Designing an antibody Fv against a BppU family baseplate protein

Our target is a BppU family phage baseplate upper protein from Peptostreptococcaceae, or possibly just one domain of it.

Here is the target sequence: MFKNNLLRIFTIDVDMKTIGKNINTKALFNTKDYKTSILKFNLSMDNKPLDISNCKVIVRILKGNKDKVEIEGKILDAENGVVIVGLNKRALECIGENWVELLVQYNEQKLYSPRMYYTVSNNIYGKGDA

And here is the starting antibody Fv, with its heavy and light chains: VH: QVQLQESGPGLVKPSETLSLTCAVSGHSISSGYRWGWIRQPPGRGLEWIGSILNPDNTHTNPSLKSRATISVDTSKNQFSLKLNSVTAADTAVYYCARVDSDLYYFDYWGQGTLVTVSS VL: DIQLTQSPSFLSASVGDRVTIICRASQGIDFLLAWYQQKPGKAPKLLIYAASHLQSGVPSRFSGSGSGTEFTLTISSLQPEDFATYYCQQHIYGRATFGQGTKVEIK

The predicted pose of the binder on its target:
């Protein structure tokens, strides 16, 4: 049995043709998590992996308090649409549902993912925790 | 637990094809992990050759792409490397390895097998 | 293509020394870096993944840090079994590259 992996990696299959659907990623993080909170996206189109070679992928986050965070995703497998992002402190500071969409860019072309969300909870010490 | 073992000829003549097989035990090769080949010329550093998830999802080092083919045989729980038109520069220790399913680092390695390309 | 450059290429140190090895990437790779140890005649062994996370069974004197383009492997108190060659490795865009290696020898 493996000991202690300090990474919470949530893998989300994203169909880029899905419209009007709010996807619960089922990703759960804590406001005090640090360098452990990872979202991994498998992008598809027409039931096939989406080739994102030479694309830039921006993970766009709208927090419950309406603040915005954008993080550039790192492409792990371009031909098969695999993107990963580590959530920073700004992405984890708002308790509750935080909304996510991916923006895939190729030159002047832009393609937005369906709306998704992840959930953040407080630790048991709450605001008093240093 | 997971074990990987390389096998194949230790000596290959120039211009011929280098063929290696990696037997995987303790784990199914079709489990969602990728499987890779890495080589190391004597006294030198590591060079990634390629990795395979399935026949439709294979990546190969661009410097070797015209010569290297990686394949899987799920019925034997093995994966293989073929490297065509070898020269003395292809002399190296060849390792097979498992690629982590999440972050793609190499978590289990075979013992390595030396392949010498010589007349 | 992403190039990884390690410094130093060679390091001579005594048991008990604090050792630092640097890996620099030619472009940003976020936290997607691993460190390996290789002893002569043996396969590489994973030490650290995701820049800073220790693989199970690796002694706590090993640590990793960094993000973006500069990464550090530190051995806080060098032991006799730590004399080996160390490699960094990245894996974005479906391709793996290794640093050229850092050989650590006993002084």
């Amino acid at each position: 049995m493996f000991k202690n992996n300090l990474l919470r990696i949530f893998t989300i299959d994203v169909d880029m043709k899905t419209i009007g659907k709010n996807i619960n990623t089922k990703a759960l993080f804590n406001t005090k998590d640090y360098k452990t909170s990872i979202l991994k996206f498998n992008l598809s189109m027409d039931n096939k992996p989406l080739d994102i070679s030479n694309c830039k992928v921006i993970v766009r986050i709208l927090k419950g308090n309406k603040d915005k965070v954008e993080i550039e995703g790192k492409i792990l497998d371009a031909e098969n649409g695999v993107v990963i992002v580590g959530l920073n402190k700004r992405a984890l500071e708002c308790i509750g549902e935080n909304w996510v969409e991916l923006l895939v860019q190729y030159n002047e072309q832009k393609l937005y993912s369906p709306r998704m969300y992840y959930t953040v909870s407080n630790n048991i010490y709450g605001k008093g925790d240093a | 637990q997971v074990q990987l073992q390389e096998s194949g000829p230790g000596l290959v003549k120039p211009s011929e094809t280098l063929s290696l097989t990696c037997a995987v035990s303790g784990h199914s090769i079709s489990s969602g992990y990728r499987w890779g080949w890495i080589r190391q010329p004597p006294g030198r550093g590591l060079e990634w050759i390629g990795s395979i998830l399935n026949p439709d999802n294979t990546h190969t080092n661009p410097s070797l792409k015209s010569r290297a083919t990686i394949s899987v045989d799920t019925s034997k729980n093995q994966f293989s490397l073929k490297l065509n038109s070898v020269t003395a520069a292809d002399t190296a220790v060849y390792y097979c390895a498992r690629v982590d399913s999440d972050l793609y680092y190499f978590d289990y390695w075979g013992q390595g097998t030396l392949v010498t390309v010589s007349s | 293509d992403i190039q990884l450059t390690q410094s130093p290429s060679f390091l001579s140190a005594s048991v008990g020394d604090r050792v630092t090895i640097i890996c620099r990437a030619s472009q940003g790779i976020d936290f997607l870096l691993a460190w390996y140890q290789q002893k002569p005649g043996k396969a590489p062994k994973l030490l650290i993944y995701a820049a800073s996370h220790l693989q199970s069974g690796v002694p706590s004197r090993f640590s990793g840090s960094g993000s973006g383009t500069e990464f550090t492997l530190t051995i806080s108190s060098l032991q006799p079994e730590d004399f080996a060659t160390y490699y960094c490795q990245q894996h974005i865009y479906g391709r793996a590259t290794f640093g050229q290696g850092t050989k650590v020898e006993i002084k």

The site combines strands and loops. The target's strands present Ile9, Ile38, Leu76 and Ile84 alongside the charged Lys40, Lys74 and Asp77, while its loops contribute residues such as Leu6, Leu7 and Asn80. I number residues sequentially along each chain, without an antibody numbering scheme.

Every structure and binding effect here is computed, not measured. We compare each variant with the current lead, which begins as the starting Fv.

We start with heavy-chain D102Y and L103V together, and if I had to sum up the prediction briefly, it would be much worse. In the lead, both CDR-H3 residues rest against the target's Ile9, and the backbone of heavy-chain Asp102 hydrogen-bonds to the target's Lys40. The variant has no reliable docked structure, and we cannot separate the enlargement at one position from the shortening at the other.

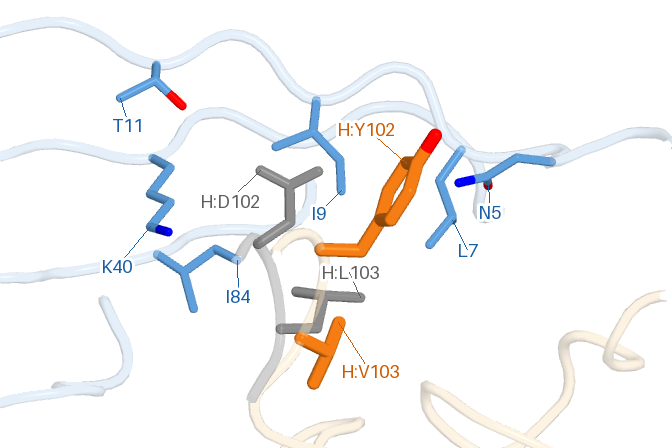
Heavy-chain D102Y and L103V are overlaid on the earlier pose near target Leu7, Ile9 and Lys40, with old side chains gray, new ones orange and target residues blue. Here and below, any dashes link polar atoms that lie close in one sampled model; the text follows the consensus of the predictions, so the two can differ.

Our note on light-chain G94N reads: predicted to bind about the same. Asparagine keeps the glycine's backbone hydrogen bond to the target's Leu76 and adds contact with the target's Asp77, while light-chain Tyr49 gains a hydrogen bond to the backbone of the target's Asn4. A side chain evidently can fit here, but the additions bring no clear benefit, so the lead stays.

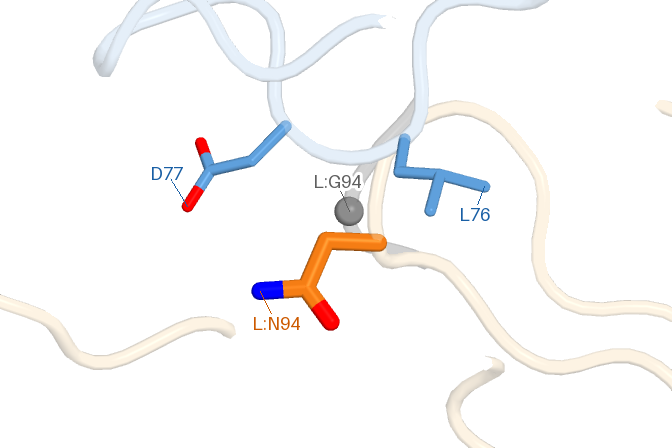
Light-chain G94N is shown beside target Leu76 and Asp77.

The model suggests that heavy-chain D102I leaves affinity far lower than before. Isoleucine might seem a natural neighbor for the target's Ile9, yet the variant cannot be placed with confidence. Aspartate's charge may matter near the target's Lys40, although the hydrogen bond we see there comes from the backbone.

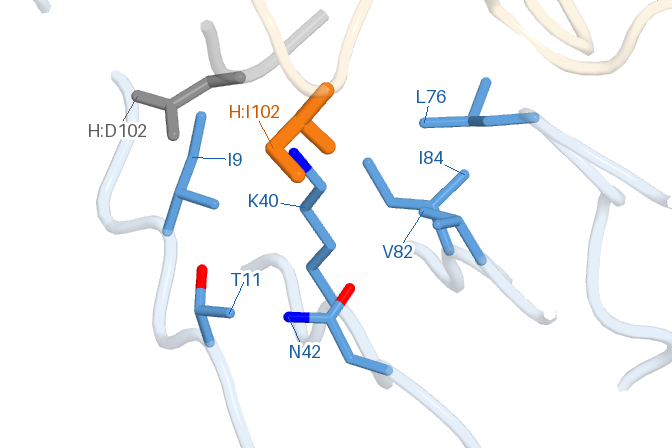
Heavy-chain D102I is overlaid on the earlier pose near target Ile9, Thr11 and Lys40.

The form with heavy-chain H59Y and light-chain Y93G is expected to grip the target much less tightly. Heavy-chain His59 hydrogen-bonds to the target's Asp77, while light-chain Tyr93 lies against the target's Ile75 and pairs with its backbone. No dependable pose emerges. A larger ring at the first position or a bare, flexible backbone at the second could be responsible.

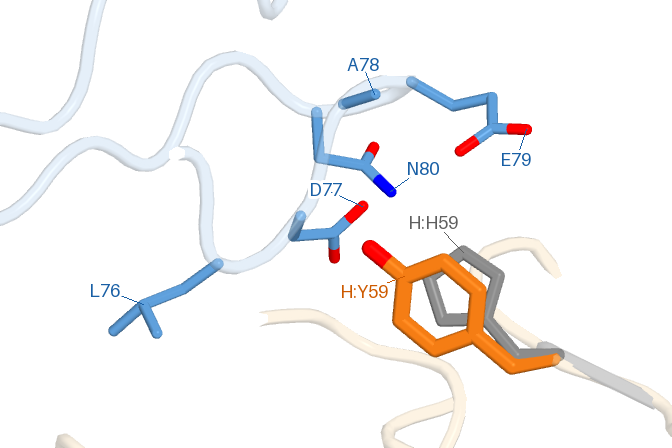
Heavy-chain H59Y is overlaid on the earlier pose near target Asp77, Glu79 and Asn80.

With light-chain G28W and H53Y, the binder appears in the model to bind about as tightly. Tryptophan retains the backbone hydrogen bond to the target's Lys74. Tyrosine covers the target's Leu6 and Leu7, as histidine does, and adds a hydrogen bond to the backbone of the target's Lys35. Both positions seem to have room for bulk, but we keep the current lead.

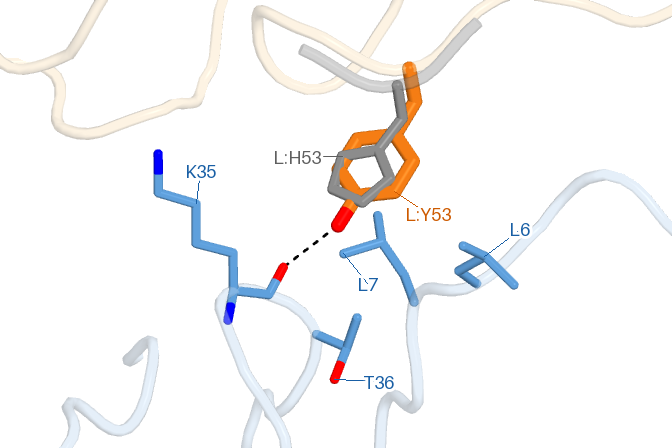
Light-chain H53Y is shown with target Leu6, Leu7 and Lys35.

Carrying light-chain F31N and G94L, the Fv is probably, by the prediction, a far weaker binder than the current lead. Light-chain Phe31 normally sits against the target's Ile38, and a small polar amide is a poor substitute for that ring. Leucine might also disturb the backbone bond from light-chain position 94 to the target's Leu76, though asparagine does not. With the docking unresolved, either explanation remains open.

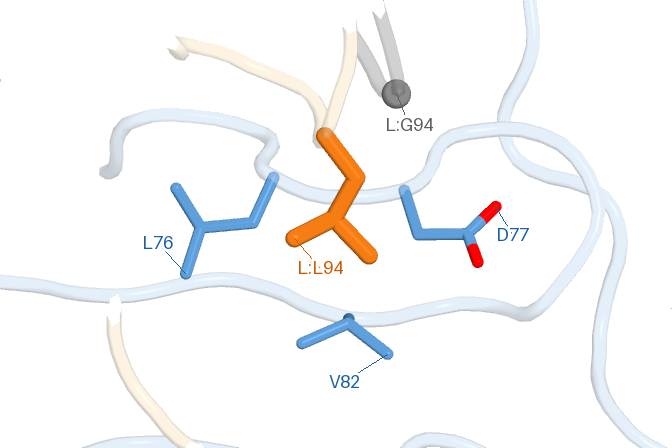
Light-chain G94L is overlaid on the earlier pose near target Leu76, Asp77 and Val82.

For heavy-chain H59F with Y108F, my short summary of the prediction is much worse. Phenylalanine's side chain cannot replace histidine's hydrogen bond to the target's Asp77, and the model finds no convincing arrangement. Heavy-chain Tyr108 has no steady target contact, which makes position 59 the likelier cause, though the pair does not prove it.

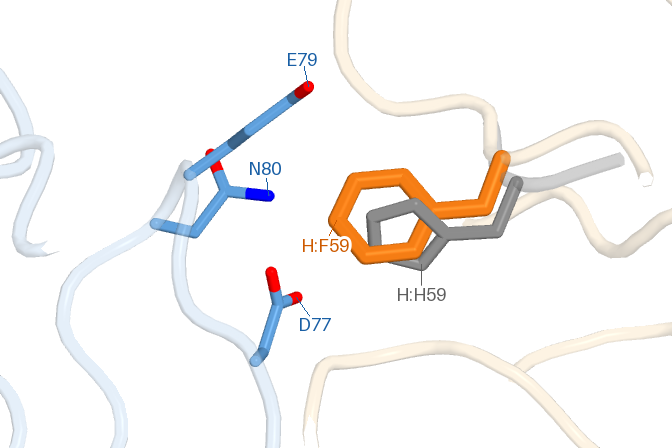
Heavy-chain H59F is shown near target Asp77, Glu79 and Asn80.

The annotation for light-chain I92Y says that it makes predicted binding far worse. Isoleucine only grazes the target's Ile75 and Leu76, yet with tyrosine the pose becomes uncertain. I suspect the ring crowds CDR-L3, right beside the residues that pair with the target's backbone.

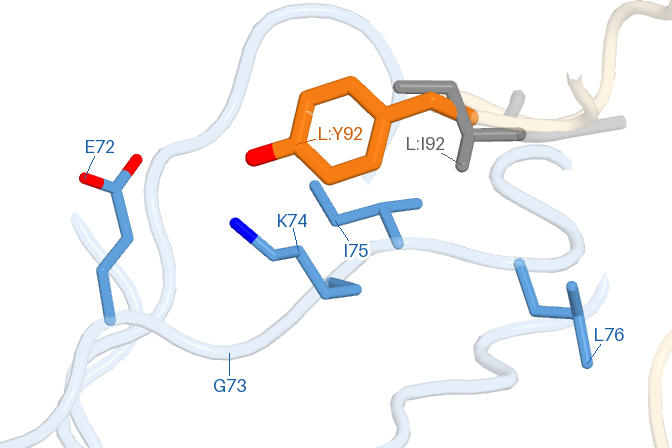
Light-chain I92Y is shown near target Lys74, Ile75 and Leu76.

The model suggests that heavy-chain L103V with light-chain G28S leaves affinity much lower. No trustworthy complex comes out. Valine may be too short to reach the target's Ile9 as leucine does, whereas serine could in principle keep the backbone bond to the target's Lys74, as tryptophan does. Suspicion falls on L103V, but we have not seen it alone.

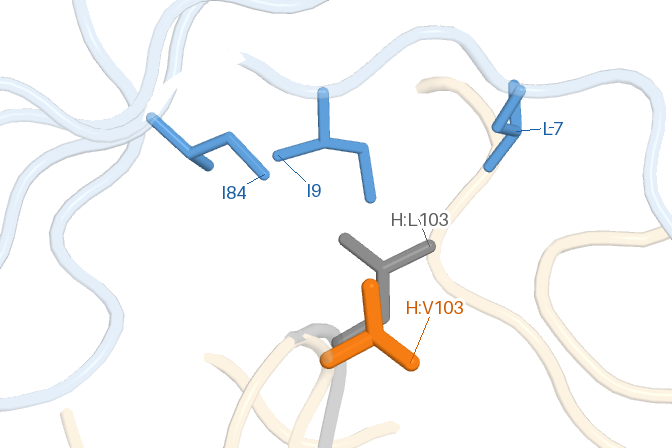
Heavy-chain L103V is shown near target Leu7, Ile9 and Ile84.

The form with heavy-chain N57D and light-chain H91N has a much looser predicted grip. Heavy-chain Asn57 touches and hydrogen-bonds to the target's Asn80, while light-chain His91 just brushes the target's Leu76. Aspartate removes a hydrogen-bond donor and brings negative charge toward the target's Asp77, which may be unfavorable. Without a credible pose, we cannot divide the blame.

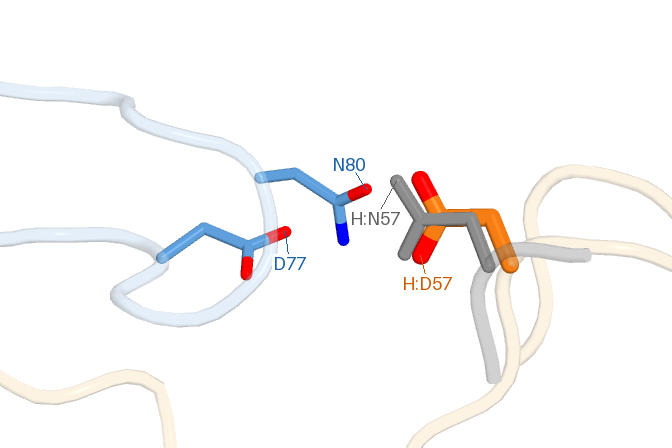
Heavy-chain N57D is overlaid on the earlier pose near target Asp77 and Asn80.

With light-chain H53N and I92L, the binder appears to bind more tightly in the model. Asparagine keeps contact with the target's Leu7 but lets go of Leu6. Leucine now leans on the target's Lys74, perhaps because its different branching suits lysine's hydrocarbon stem. Light-chain Tyr49 also bonds to the backbone of the target's Asn4, although that happens with the neutral G94N too. Neither mutation can take sole credit, and both go forward in the new lead.

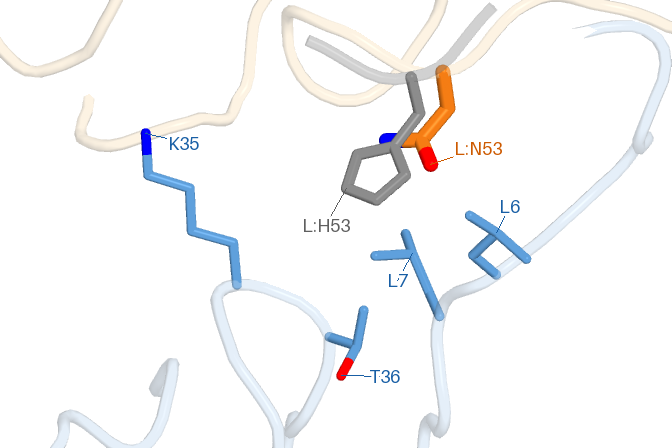
Light-chain H53N is shown with target Leu6, Leu7, Lys35 and Thr36.

Carrying heavy-chain I29V, the Fv is predicted to be essentially no different from the current lead. Neither residue makes steady contact with the target, so trimming this CDR-H1 side chain presumably goes unnoticed at the interface. We keep isoleucine.

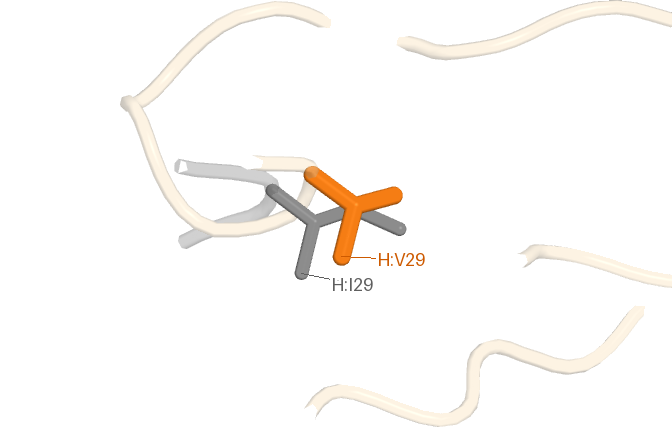
Heavy-chain I29V is shown with no target residue close enough to draw.

If I had to sum up the prediction for light-chain L32V in a word, it would be worse. Leucine spans the target's Lys74, Leu76 and Ile84, whereas valine reaches only Leu76. Light-chain Gly28 also loses its bond to the target's Lys74. Light-chain Phe31 picks up the target's Ile84 and light-chain Tyr49 bonds to the target's Asn5, but these gains apparently do not make up for the shorter side chain.

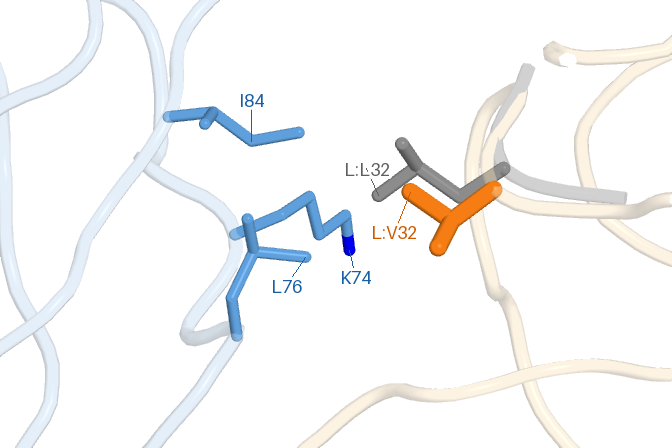
Light-chain L32V is shown with target Lys74, Leu76 and Ile84.

Against light-chain N53R we write: predicted to bind far worse. Asparagine rests on the target's Leu7, and with arginine the model cannot settle on a pose. Since tyrosine is tolerated here in an earlier pair, size alone is an unlikely explanation. A long, positively charged side chain may be ill suited to this hydrophobic patch.

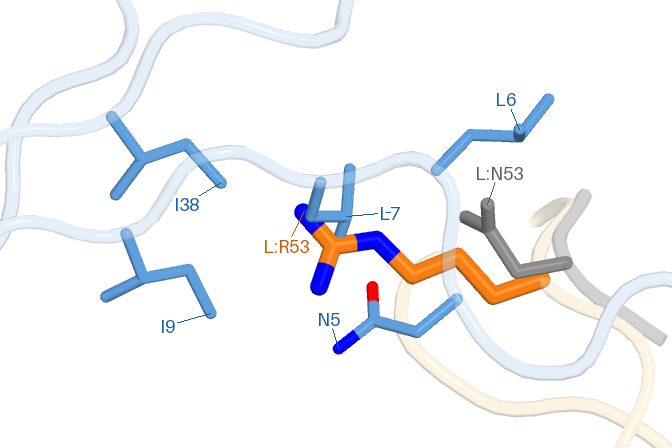
Light-chain N53R is overlaid on the earlier pose near target Leu6, Leu7 and Ile38.

The model suggests that heavy-chain H59N leaves affinity higher than before. Asparagine preserves the hydrogen bond to the target's Asp77, and its CDR-H2 neighbors engage further. Heavy-chain Asp56 forms a salt bridge with the target's Lys48, heavy-chain Asn57 meets the target's Pro49, and the backbone of heavy-chain Thr58 bonds to the target's Asn80. In exchange, light-chain Gly28 loses its bond to the target's Lys74, and light-chain Leu32 loses the target's Lys74 and Leu76. My inference is that a smaller donor lets CDR-H2 settle closer, which also fits the poor showing of the variants with larger rings here. This becomes the current lead.

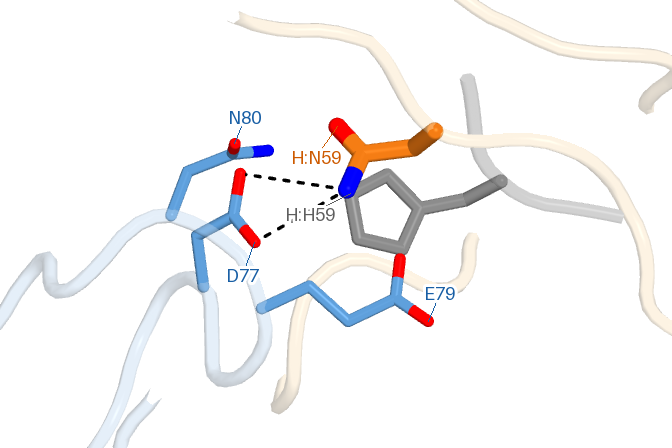
Heavy-chain H59N is shown with target Asp77, Glu79 and Asn80.

The heavy-chain D102Y form, now without L103V, is computed to grip much less tightly. Tyrosine keeps the contact with the target's Ile9 and the backbone bond to the target's Lys40. Heavy-chain Tyr104 even gains a hydrogen bond to the target's Asp77, and light-chain Phe31 reaches the target's Leu7. The contacts do not explain the drop, but every variant replacing this aspartate fares badly, suggesting that its charge or compact shape matters.

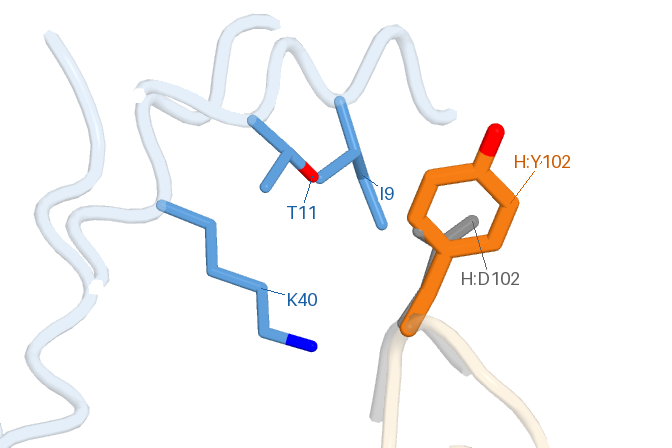
Heavy-chain D102Y is shown with target Ile9, Thr11 and Lys40.

With light-chain L32Y and L92E, the modelled binder appears to bind far less tightly. In the lead, light-chain Leu32 touches the target's Ile84, and light-chain Leu92 now only skims the target's Lys74, Ile75 and Leu76. The variant has no reliable placement. Tyrosine may overfill its space, or glutamate may be costly beside hydrophobic residues despite the nearby lysine, so the lead stays.

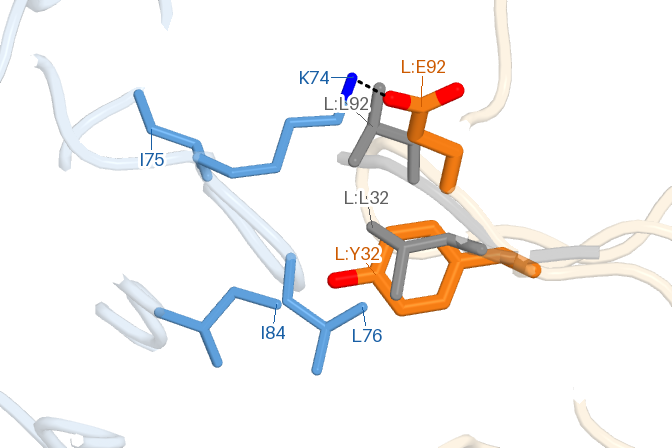
Light-chain L32Y and L92E are shown near target Lys74, Ile75, Leu76 and Ile84.

The best design overall therefore carries light-chain H53N and I92L with heavy-chain H59N. It is predicted to bind far better than the starting Fv, with moderate confidence in the modelled interface.

Here is its sequence: VH: QVQLQESGPGLVKPSETLSLTCAVSGHSISSGYRWGWIRQPPGRGLEWIGSILNPDNTNTNPSLKSRATISVDTSKNQFSLKLNSVTAADTAVYYCARVDSDLYYFDYWGQGTLVTVSS VL: DIQLTQSPSFLSASVGDRVTIICRASQGIDFLLAWYQQKPGKAPKLLIYAASNLQSGVPSRFSGSGSGTEFTLTISSLQPEDFATYYCQQHLYGRATFGQGTKVEIK

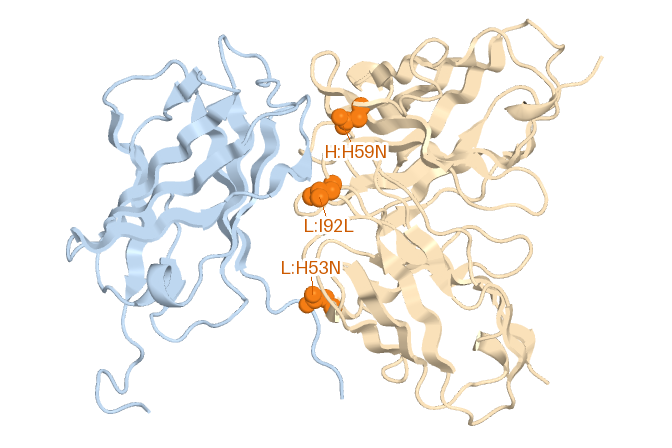
The final complex is shown with the target pale blue, the binder pale orange and side chains that differ from the start as orange spheres.

So what does this target want? The predictions favor compact polar residues in CDR-H2: heavy-chain Asn59 for the target's Asp77, heavy-chain Asn57 for its Asn80, and heavy-chain Asp56 for its Lys48. In CDR-H3 they favor keeping heavy-chain Asp102 by the target's Lys40 and Ile9, with heavy-chain Leu103 and Tyr104 covering the target's Ile9 and Leu76.

On the light chain, they favor hydrophobic Phe31 and Leu32 against the target's Ile38 and Ile84, and the backbones of light-chain Tyr93 and Gly94 paired with the target's Ile75 and Leu76. Light-chain Asn53 and Leu92 are supported as a pair.

The predictions argue against tyrosine or isoleucine at heavy-chain 102 and, on the light chain, against valine at 32, arginine at 53 and tyrosine at 92. Large rings at heavy-chain 59 and valine at heavy-chain 103 also look risky, though we see them only in combinations. And extra contacts alone are no guarantee of better predicted binding.